The target is a bacterial DUF4440 domain-containing protein.

Target sequence: MGIEQVIDQYHSGLHAFAVGDPAPIKALYARSGDVLLANPFGGSSRGWDAVSQALDFASSKFRDGSPVRFEEVSRYVGADLVTLFEHEHWETKIGGRDERSPFDLRVTTTFRLEGDGWQLVSRHADPLTTPHPDGPIRPTG

Starting minibinder: SSEPARKMADLVSKLEALVAEARAVNERGEATPEALSAFFDQSMILLADYMGVVPEKNRLGVPDPEHDALAQRFEKRFAQMQEALAEIHAQSQ

Here is the predicted structure of the unmutated complex.
């Protein structure tokens, strides 16, 4: 399966995740000791067993999510590694709250060619914040 | 203090209290799945509120070093909250 089809499956898997189903994302992950999940809610998990548990827990917190909207910012394509940098816009129910909460994330995702197939090996997601003019890194102008 | 700085100060205060509470649960070995779920929900709510304040401050278009320092403090404390949640999760297995 080519990288474009795997990225499409990854995006579809995040739609399922937004309604509490981690299975499509778990199916894309490599089963190696070096896979990573780092999201804004549970620290970082390294290795398939830890990543699998983190996906199960995190997905259990989302209900009734709208389809996740993706904005690709960059893609870096190598022979056996692809890195994708996107903005993700989530809207889902969290915890005991009935109103939907938006989450906007900056996400770096890495896929690795393993044998004859591309697999998800890393997802790092942090909050998408507007630059702070007076913060430690100030944008010009 | 500006309105965004006051809002951010309130969020920092709530988050620091939540971090302290989560660390205390870890130290006492009292992590349960129910505690993990409650801490996760509260941290997600605080993060969602934080993400609302920063764009509001930026739309005002004036320097606000008090807000910016508080926002950085929130981000640092949120990393600590993530670590505490991971430990509660591991203990609650």
């Amino acid at each position: 399966m080519g990288i474009e089809q795997v990225i499409d499956q990854y995006h579809s898997g995040l739609h399922a995740f937004a309604v509490g189903d981690p299975a499509p994302i778990k199916a894309l992950y490599a089963r190696s000791g070096d896979v990573l999940l780092a999201n804004p809610f549970g620290g970082s998990s390294r290795g398939w067993d830890a990543v699998s548990q983190a996906l199960d827990f995190a997905s259990s917190k989302f209900r009734d999510g709208s389809p996740v909207r993706f904005e690709e910012v960059s893609r870096y394509v190598g022979a056996d590694l692809v890195t994708l940098f996107e903005h993700e816009h989530w809207e889902t129910k969290i915890g005991g709250r009935d109103e939907r909460s938006p989450f906007d994330l900056r996400v770096t995702t890495t896929f690795r060619l393993e044998g004859d197939g591309w697999q998800l090996v890393s997802r790092h997601a942090d909050p998408l914040t507007t630059p702070h003019p007076d913060g430690p890194i100030r944008p010009t102008g | 203090s500006s309105e965004p700085a006051r809002k951010m100060a309130d969020l920092v205060s709530k988050l620091e209290a939540l971090v302290a509470e989560a660390r205390a649960v870890n130290e006492r070995g009292e992590a349960t799945p129910e505690a993990l779920s409650a801490f996760f929900d509260q941290s997600m709510i605080l993060l969602a509120d934080y993400m609302g304040v920063v764009p509001e401050k930026n739309r005002l278009g004036v320097p606000d070093p008090e807000h910016d320092a508080l926002a950085q403090r929130f981000e640092k404390r949120f990393a600590q909250m993530q670590e505490a949640l991971a430990e509660i999760h591991a203990q609650s297995q």

All structures and binding changes here are computed by a model, not measured.

## Candidate 1: A48W

The model suggests that A48W leaves affinity for the target lower than before. A48, on binder helix 2, rests against target F103, and with tryptophan there the binder can't be placed with confidence. The likely reason is that an indole ring won't fit where a methyl group sat. The starting design stays as the baseline.

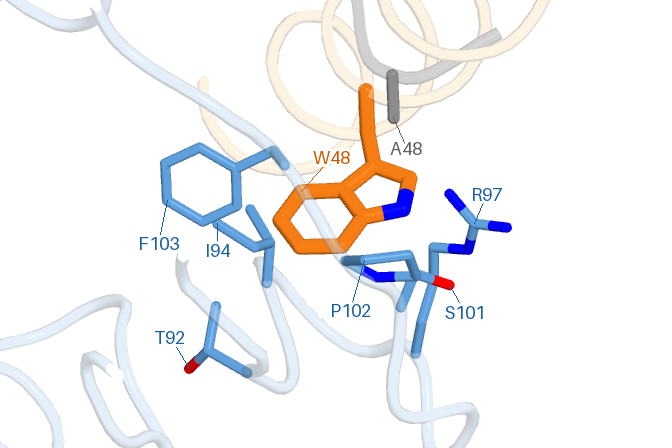
A48W near target I94, R97 and F103, with the old side chain gray, the new one orange and target residues blue. Each close-up shows one of several predicted models, with close polar atoms joined by dashes; only those that persist from model to model count as bonds in the text.

## Candidate 2: M44F+M51R+D68Q

Variant M44F+M51R+D68Q is predicted to be affinity-preserving. On helix 2, M44 reaches target F41, K61, F62, I94 and F103, while phenylalanine keeps only I94 and F103. R51 trades packing against target F103 and P127 for a salt bridge to D104 and a hydrogen bond to the L128 backbone. Position 68, on helix 3, makes no lasting contact either way. The binder shifts, and gains plausibly offset losses. The baseline is unchanged.

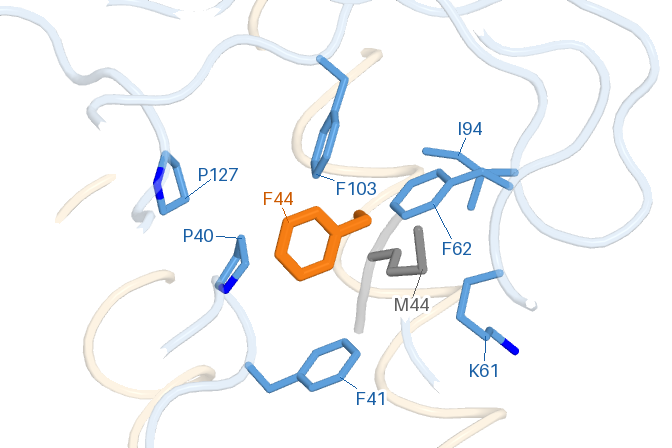
M44F among target F41, K61, F62, I94 and F103.

## Candidate 3: H89L

After H89L, the binder likely binds as before. Neither residue at this helix 3 position holds a contact with the target, which probably explains the indifference. Binder M44 loses touch with target K61, and binder A48 with target F103, at no apparent cost. The mutation isn't kept.

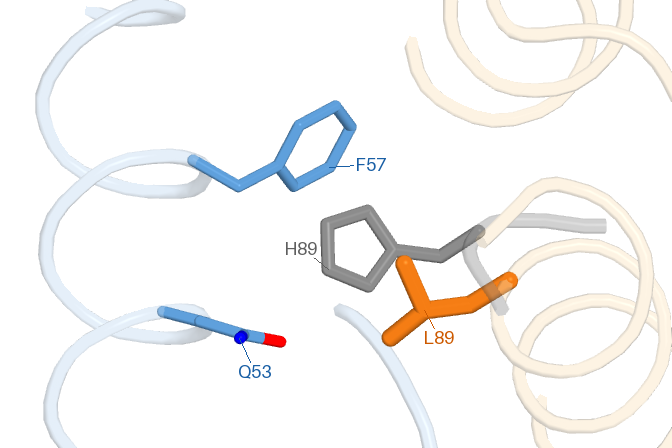
H89L with target Q53 and F57.

## Candidate 4: F40Y+Q82R

If the binder undergoes F40Y+Q82R, its complex with the target is expected to form far more readily. On helix 2, Y40 still lies against target F57 and K61, though no longer F41. On helix 3, R82 keeps glutamine's hydrogen bond to the target P40 backbone and adds packing against F41 and G42. Binder E75 also picks up target P131.

Tyrosine adds a hydroxyl to the ring and arginine adds reach, but they arrive together, so neither can take the credit. This becomes the baseline.

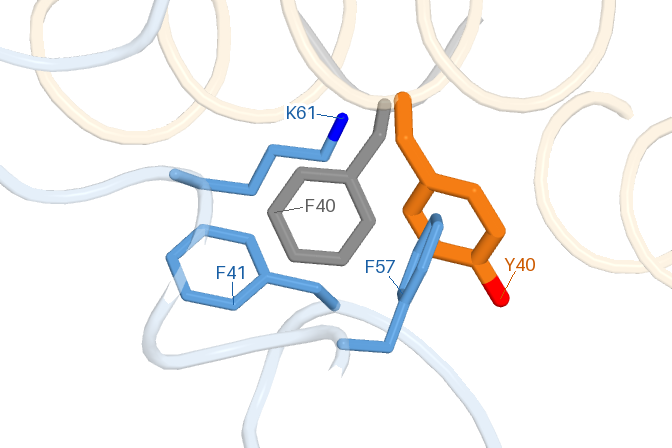
F40Y beside target F41, F57 and K61.

## Candidate 5: Y40M+I45E

Modelled affinity after Y40M+I45E is lower than the baseline's. M40 covers target F57 and K61 and adds F41, but has neither ring nor hydroxyl. Further along helix 2, I45 lies against target I94 and R97; glutamate keeps R97 and hydrogen bonds to the G96 backbone, but gives up I94. Losing either the aromatic ring or that hydrophobic contact could be the cost. Both mutations are dropped.

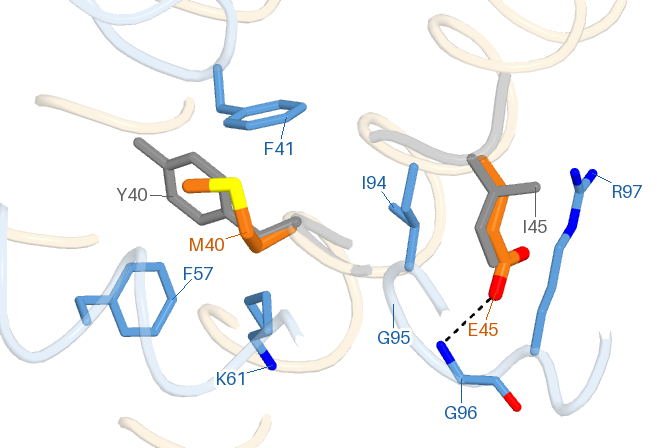
Y40M+I45E with target F57, K61, I94, G96 and R97.

## Candidate 6: V54A

Variant V54A is computed to be strongly affinity-lowering. V54, late in helix 2, leans on target T129, and alanine doesn't hold that contact. The binder's neighbouring P55 loses T129 too, so this end of the helix may be losing its support. New contacts elsewhere, including a salt bridge from binder R82 to target D126, don't make up for it. The baseline keeps valine.

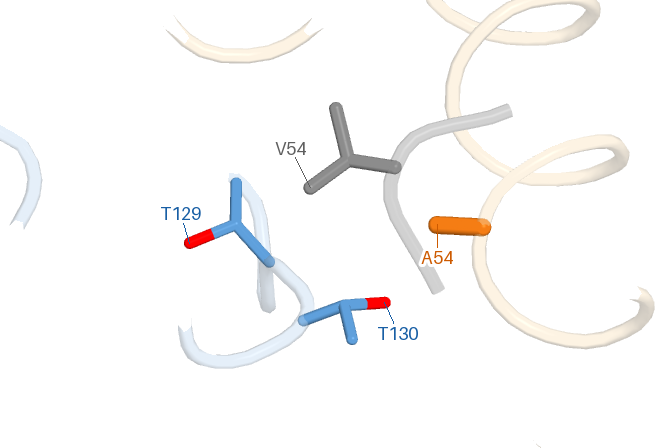
V54A next to target T129 and T130.

## Candidate 7: A71W+E75V

After A71W+E75V, the binder likely binds much more loosely. Both helix 3 positions face target P131: tryptophan packs against it where alanine only grazed it, and valine touches it as glutamate did. These contacts don't explain so large a drop. Tryptophan's bulk or valine's poor helix propensity might contribute. Neither is carried forward.

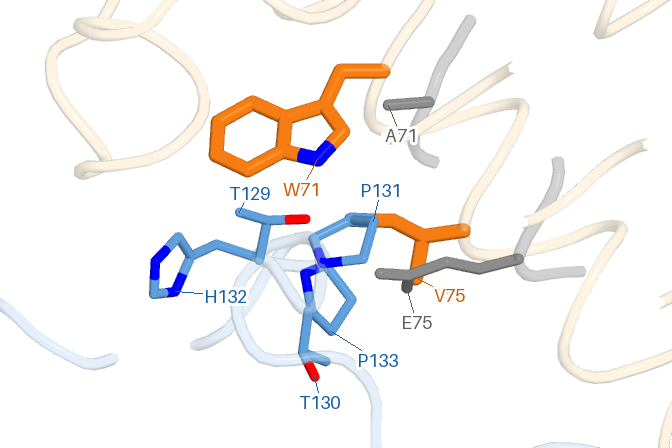
A71W+E75V along the target stretch from T129 to P133.

## Candidate 8: P55K

With P55K, the complex is predicted to form more readily. Proline sits against target T129, whereas lysine forms a salt bridge with target D104. The charge pair is the likeliest source of the gain, and removing a proline may also suit helix 2. Binder E75 loses target P131, but the candidate still becomes the baseline.

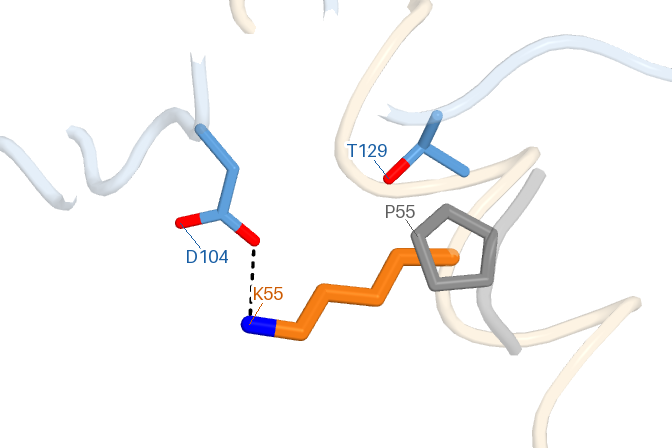
P55K with target D104 and T129.

## Candidate 9: I45V+D49P

The model suggests that I45V+D49P leaves affinity far lower than before. In the baseline, I45 touches target I94 and R97, and binder D49 pairs with the charge of R97. The variant has no reliable binding geometry. Proline is the main suspect, since it removes the charge and disrupts backbone hydrogen bonding within helix 2, though the shorter valine may contribute. The baseline stands.

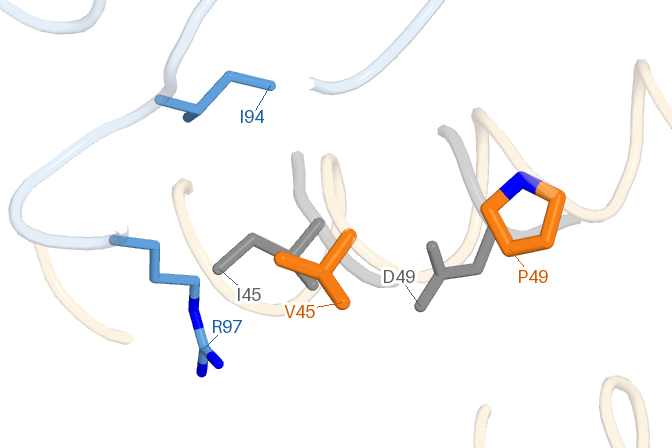
I45V+D49P near target I94 and R97.

## Candidate 10: L36Y+V54A+R82Q

Variant L36Y+V54A+R82Q is predicted to be affinity-enhancing. Y36, on helix 2, meets target F57 as leucine did. A54 only brushes target T130, where valine covered T129, T130 and P131. Q82 keeps the hydrogen bond to the target P40 backbone and the G42 contact, and adds F41. The binder settles differently: its Y40 now hydrogen bonds to target N39, its S37 meets target F57, and its L47 meets target F103.

V54A was very costly alone, so context seems to matter. Perhaps K55 now secures that end of the helix, or the other mutations outweigh the loss. All three enter the baseline, with their separate effects unresolved.

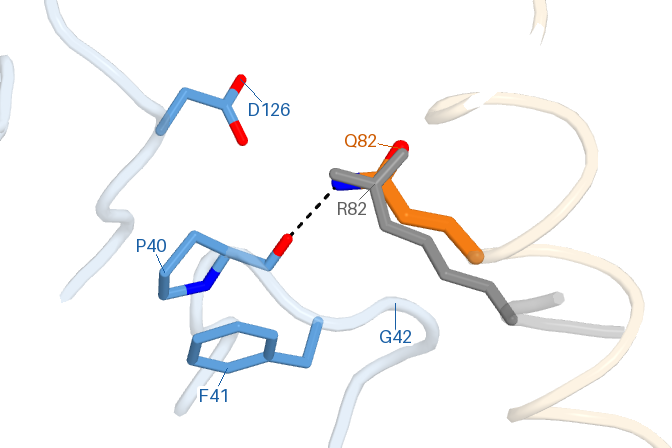
R82Q beside target P40, F41, G42 and D126.

## Candidate 11: Y40A+D41R

After Y40A+D41R, the binder likely binds far more loosely. Alanine removes the side chain that bonds to target N39 and lies against F41, F57 and K61. Arginine replaces the aspartate paired with target K61, putting like charges together. The model finds no convincing placement, so both explanations are inferred from the baseline, which is retained.

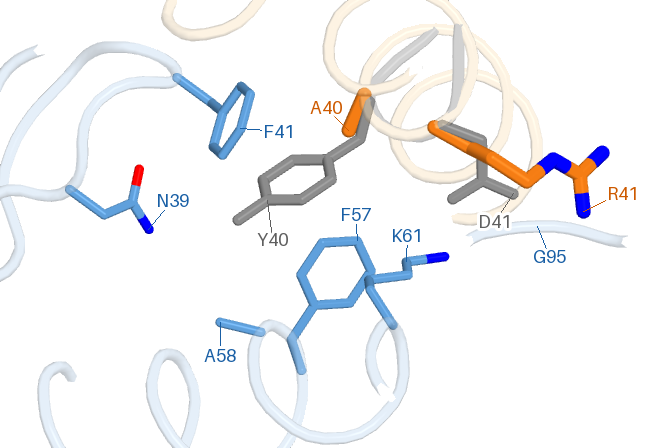
Y40A+D41R laid onto the baseline's pose, with target N39, F41, F57 and K61.

## Candidate 12: Y40S

If the binder undergoes Y40S, the complex is expected to form much less readily. Serine keeps target F57 but loses F41, K61 and the hydrogen bond to N39. Binder L85 also comes off target F41. This mutation isolates position 40 and suggests that a hydroxyl is of little use without the ring to fill the space and carry it outward. Y40 stays.

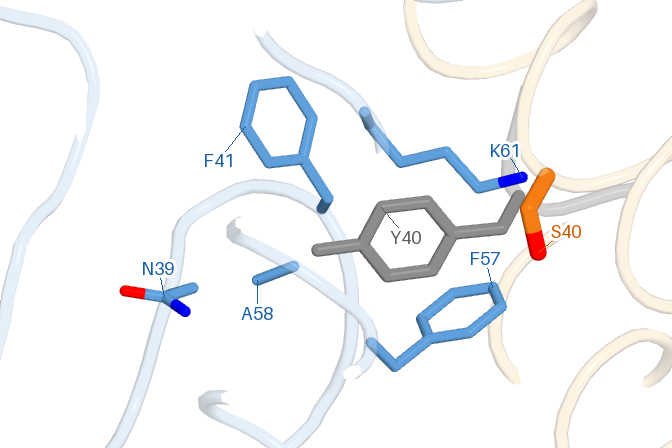
Y40S among target N39, F41, F57 and K61.

## Candidate 13: S37F+M51W+Q82R

The model puts affinity after S37F+M51W+Q82R far below the baseline's. F37, on helix 2, keeps target F57 but loses serine's hydrogen bond to K61. W51 adds target P102 and a bond to the L128 backbone, and R82 adds a salt bridge to target D126. Meanwhile, binder Y40 loses its bond to target N39, and binder L47 leaves target F103. The larger side chains may gain their own contacts at the expense of the overall fit. None is kept.

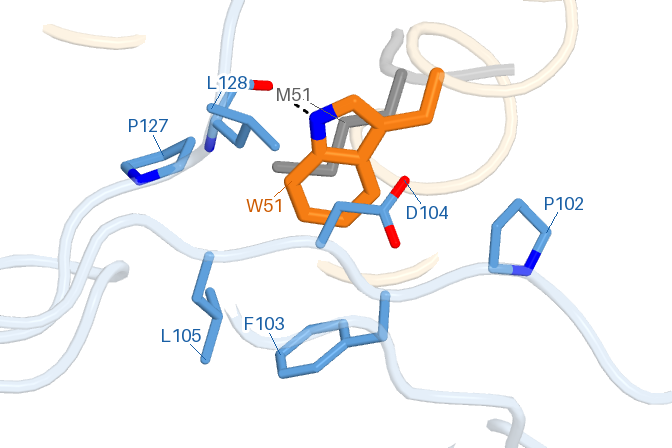
M51W with target P102, F103, D104, P127 and L128.

## Candidate 14: Y50E+K76E

Variant Y50E+K76E is modelled as affinity-preserving. Y50, on helix 2, only skims target T129, and K76, on helix 3, has no regular target partner. Neither glutamate finds one, so the added negative charge probably lies outside the interface. The baseline doesn't change.

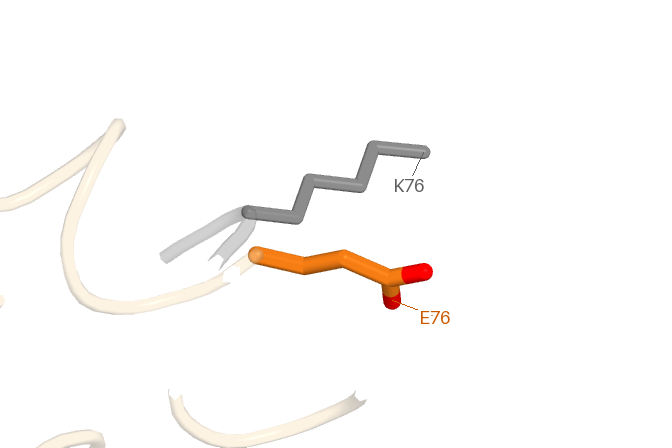
K76E, with no target residue close enough to be drawn.

## Candidate 15: Y50F

After Y50F, the binder likely binds as before. The faint contact with target T129 disappears, as it did with glutamate. Together, the two candidates suggest that neither the hydroxyl nor the ring at position 50 does much for binding. The baseline keeps tyrosine.

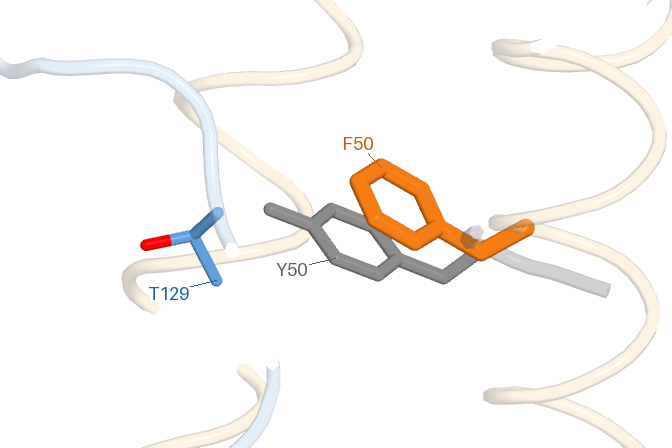
Y50F near target T129.

## Candidate 16: D68E+Q82M

With D68E+Q82M, the complex is predicted to form less readily. E68 stays against target H132 and adds a hydrogen bond to it. M82 keeps target F41 but loses G42 and the P40 backbone hydrogen bond that both glutamine and arginine supply. Binder Y40 also loses target N39, and binder L85 loses target F41. The missing donor at 82 is a plausible cause, though it isn't tested alone. Both mutations are dropped.

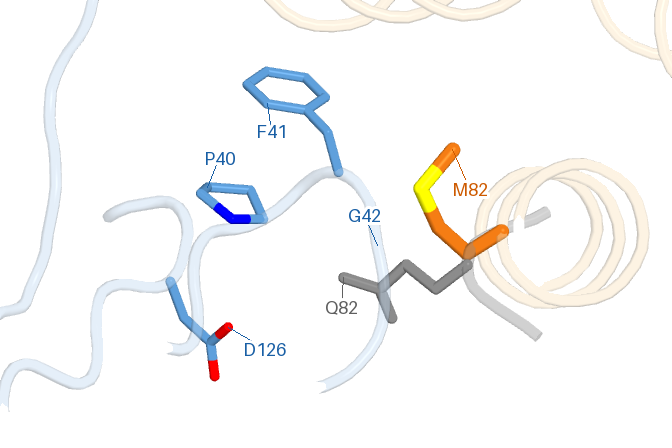
Q82M beside target P40, F41, G42 and D126.

## What the predictions favor

The best design is candidate 10, which differs from the start by L36Y+F40Y+V54A+P55K. It is predicted to bind far better than the start, with a confidently modelled interface.

Final sequence: SSEPARKMADLVSKLEALVAEARAVNERGEATPEAYSAFYDQSMILLADYMGVAKEKNRLGVPDPEHDALAQRFEKRFAQMQEALAEIHAQSQ

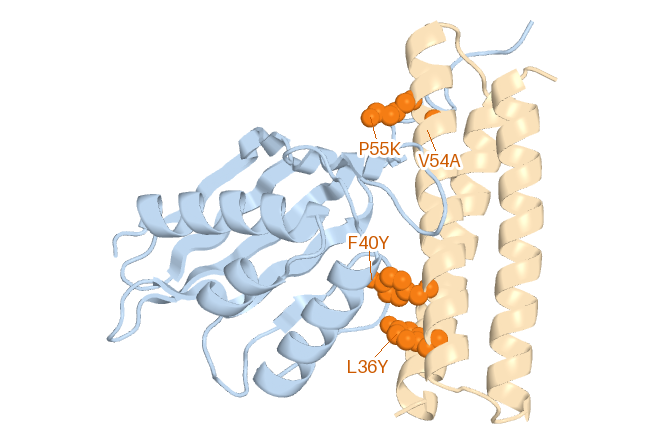
The whole final complex, with the target pale blue, the binder pale orange and side chains that differ from the start as orange spheres.

The predictions favor a hydrophobic face on binder helix 2. Position 40 does best with tyrosine, which covers target F41, F57 and K61 and hydrogen bonds to N39. Binder Y36 also meets target F57, while aliphatic side chains at 44, 45, 47 and 51 cover the patch around target I94, F103 and P127. Position 48 appears to need a small residue.

Around that face, the favored design matches charges: binder D41 with target K61, binder D49 with target R97, and binder K55 with target D104, the only pair introduced by a single mutation. Binder S37 hydrogen bonds to target K61. On helix 3, F78 and L85 rest on target F41, and position 82 seems to want a donor for the target P40 backbone.

The model disfavors serine at 40 and tryptophan at 48, and accepts alanine at 54 only in some settings. Combined mutations also warn against proline at 49, a reversed charge at 41, and extra bulk at 37, 51 or 71. Positions 50, 76 and 89 tolerate the substitutions tried, with no predicted gain.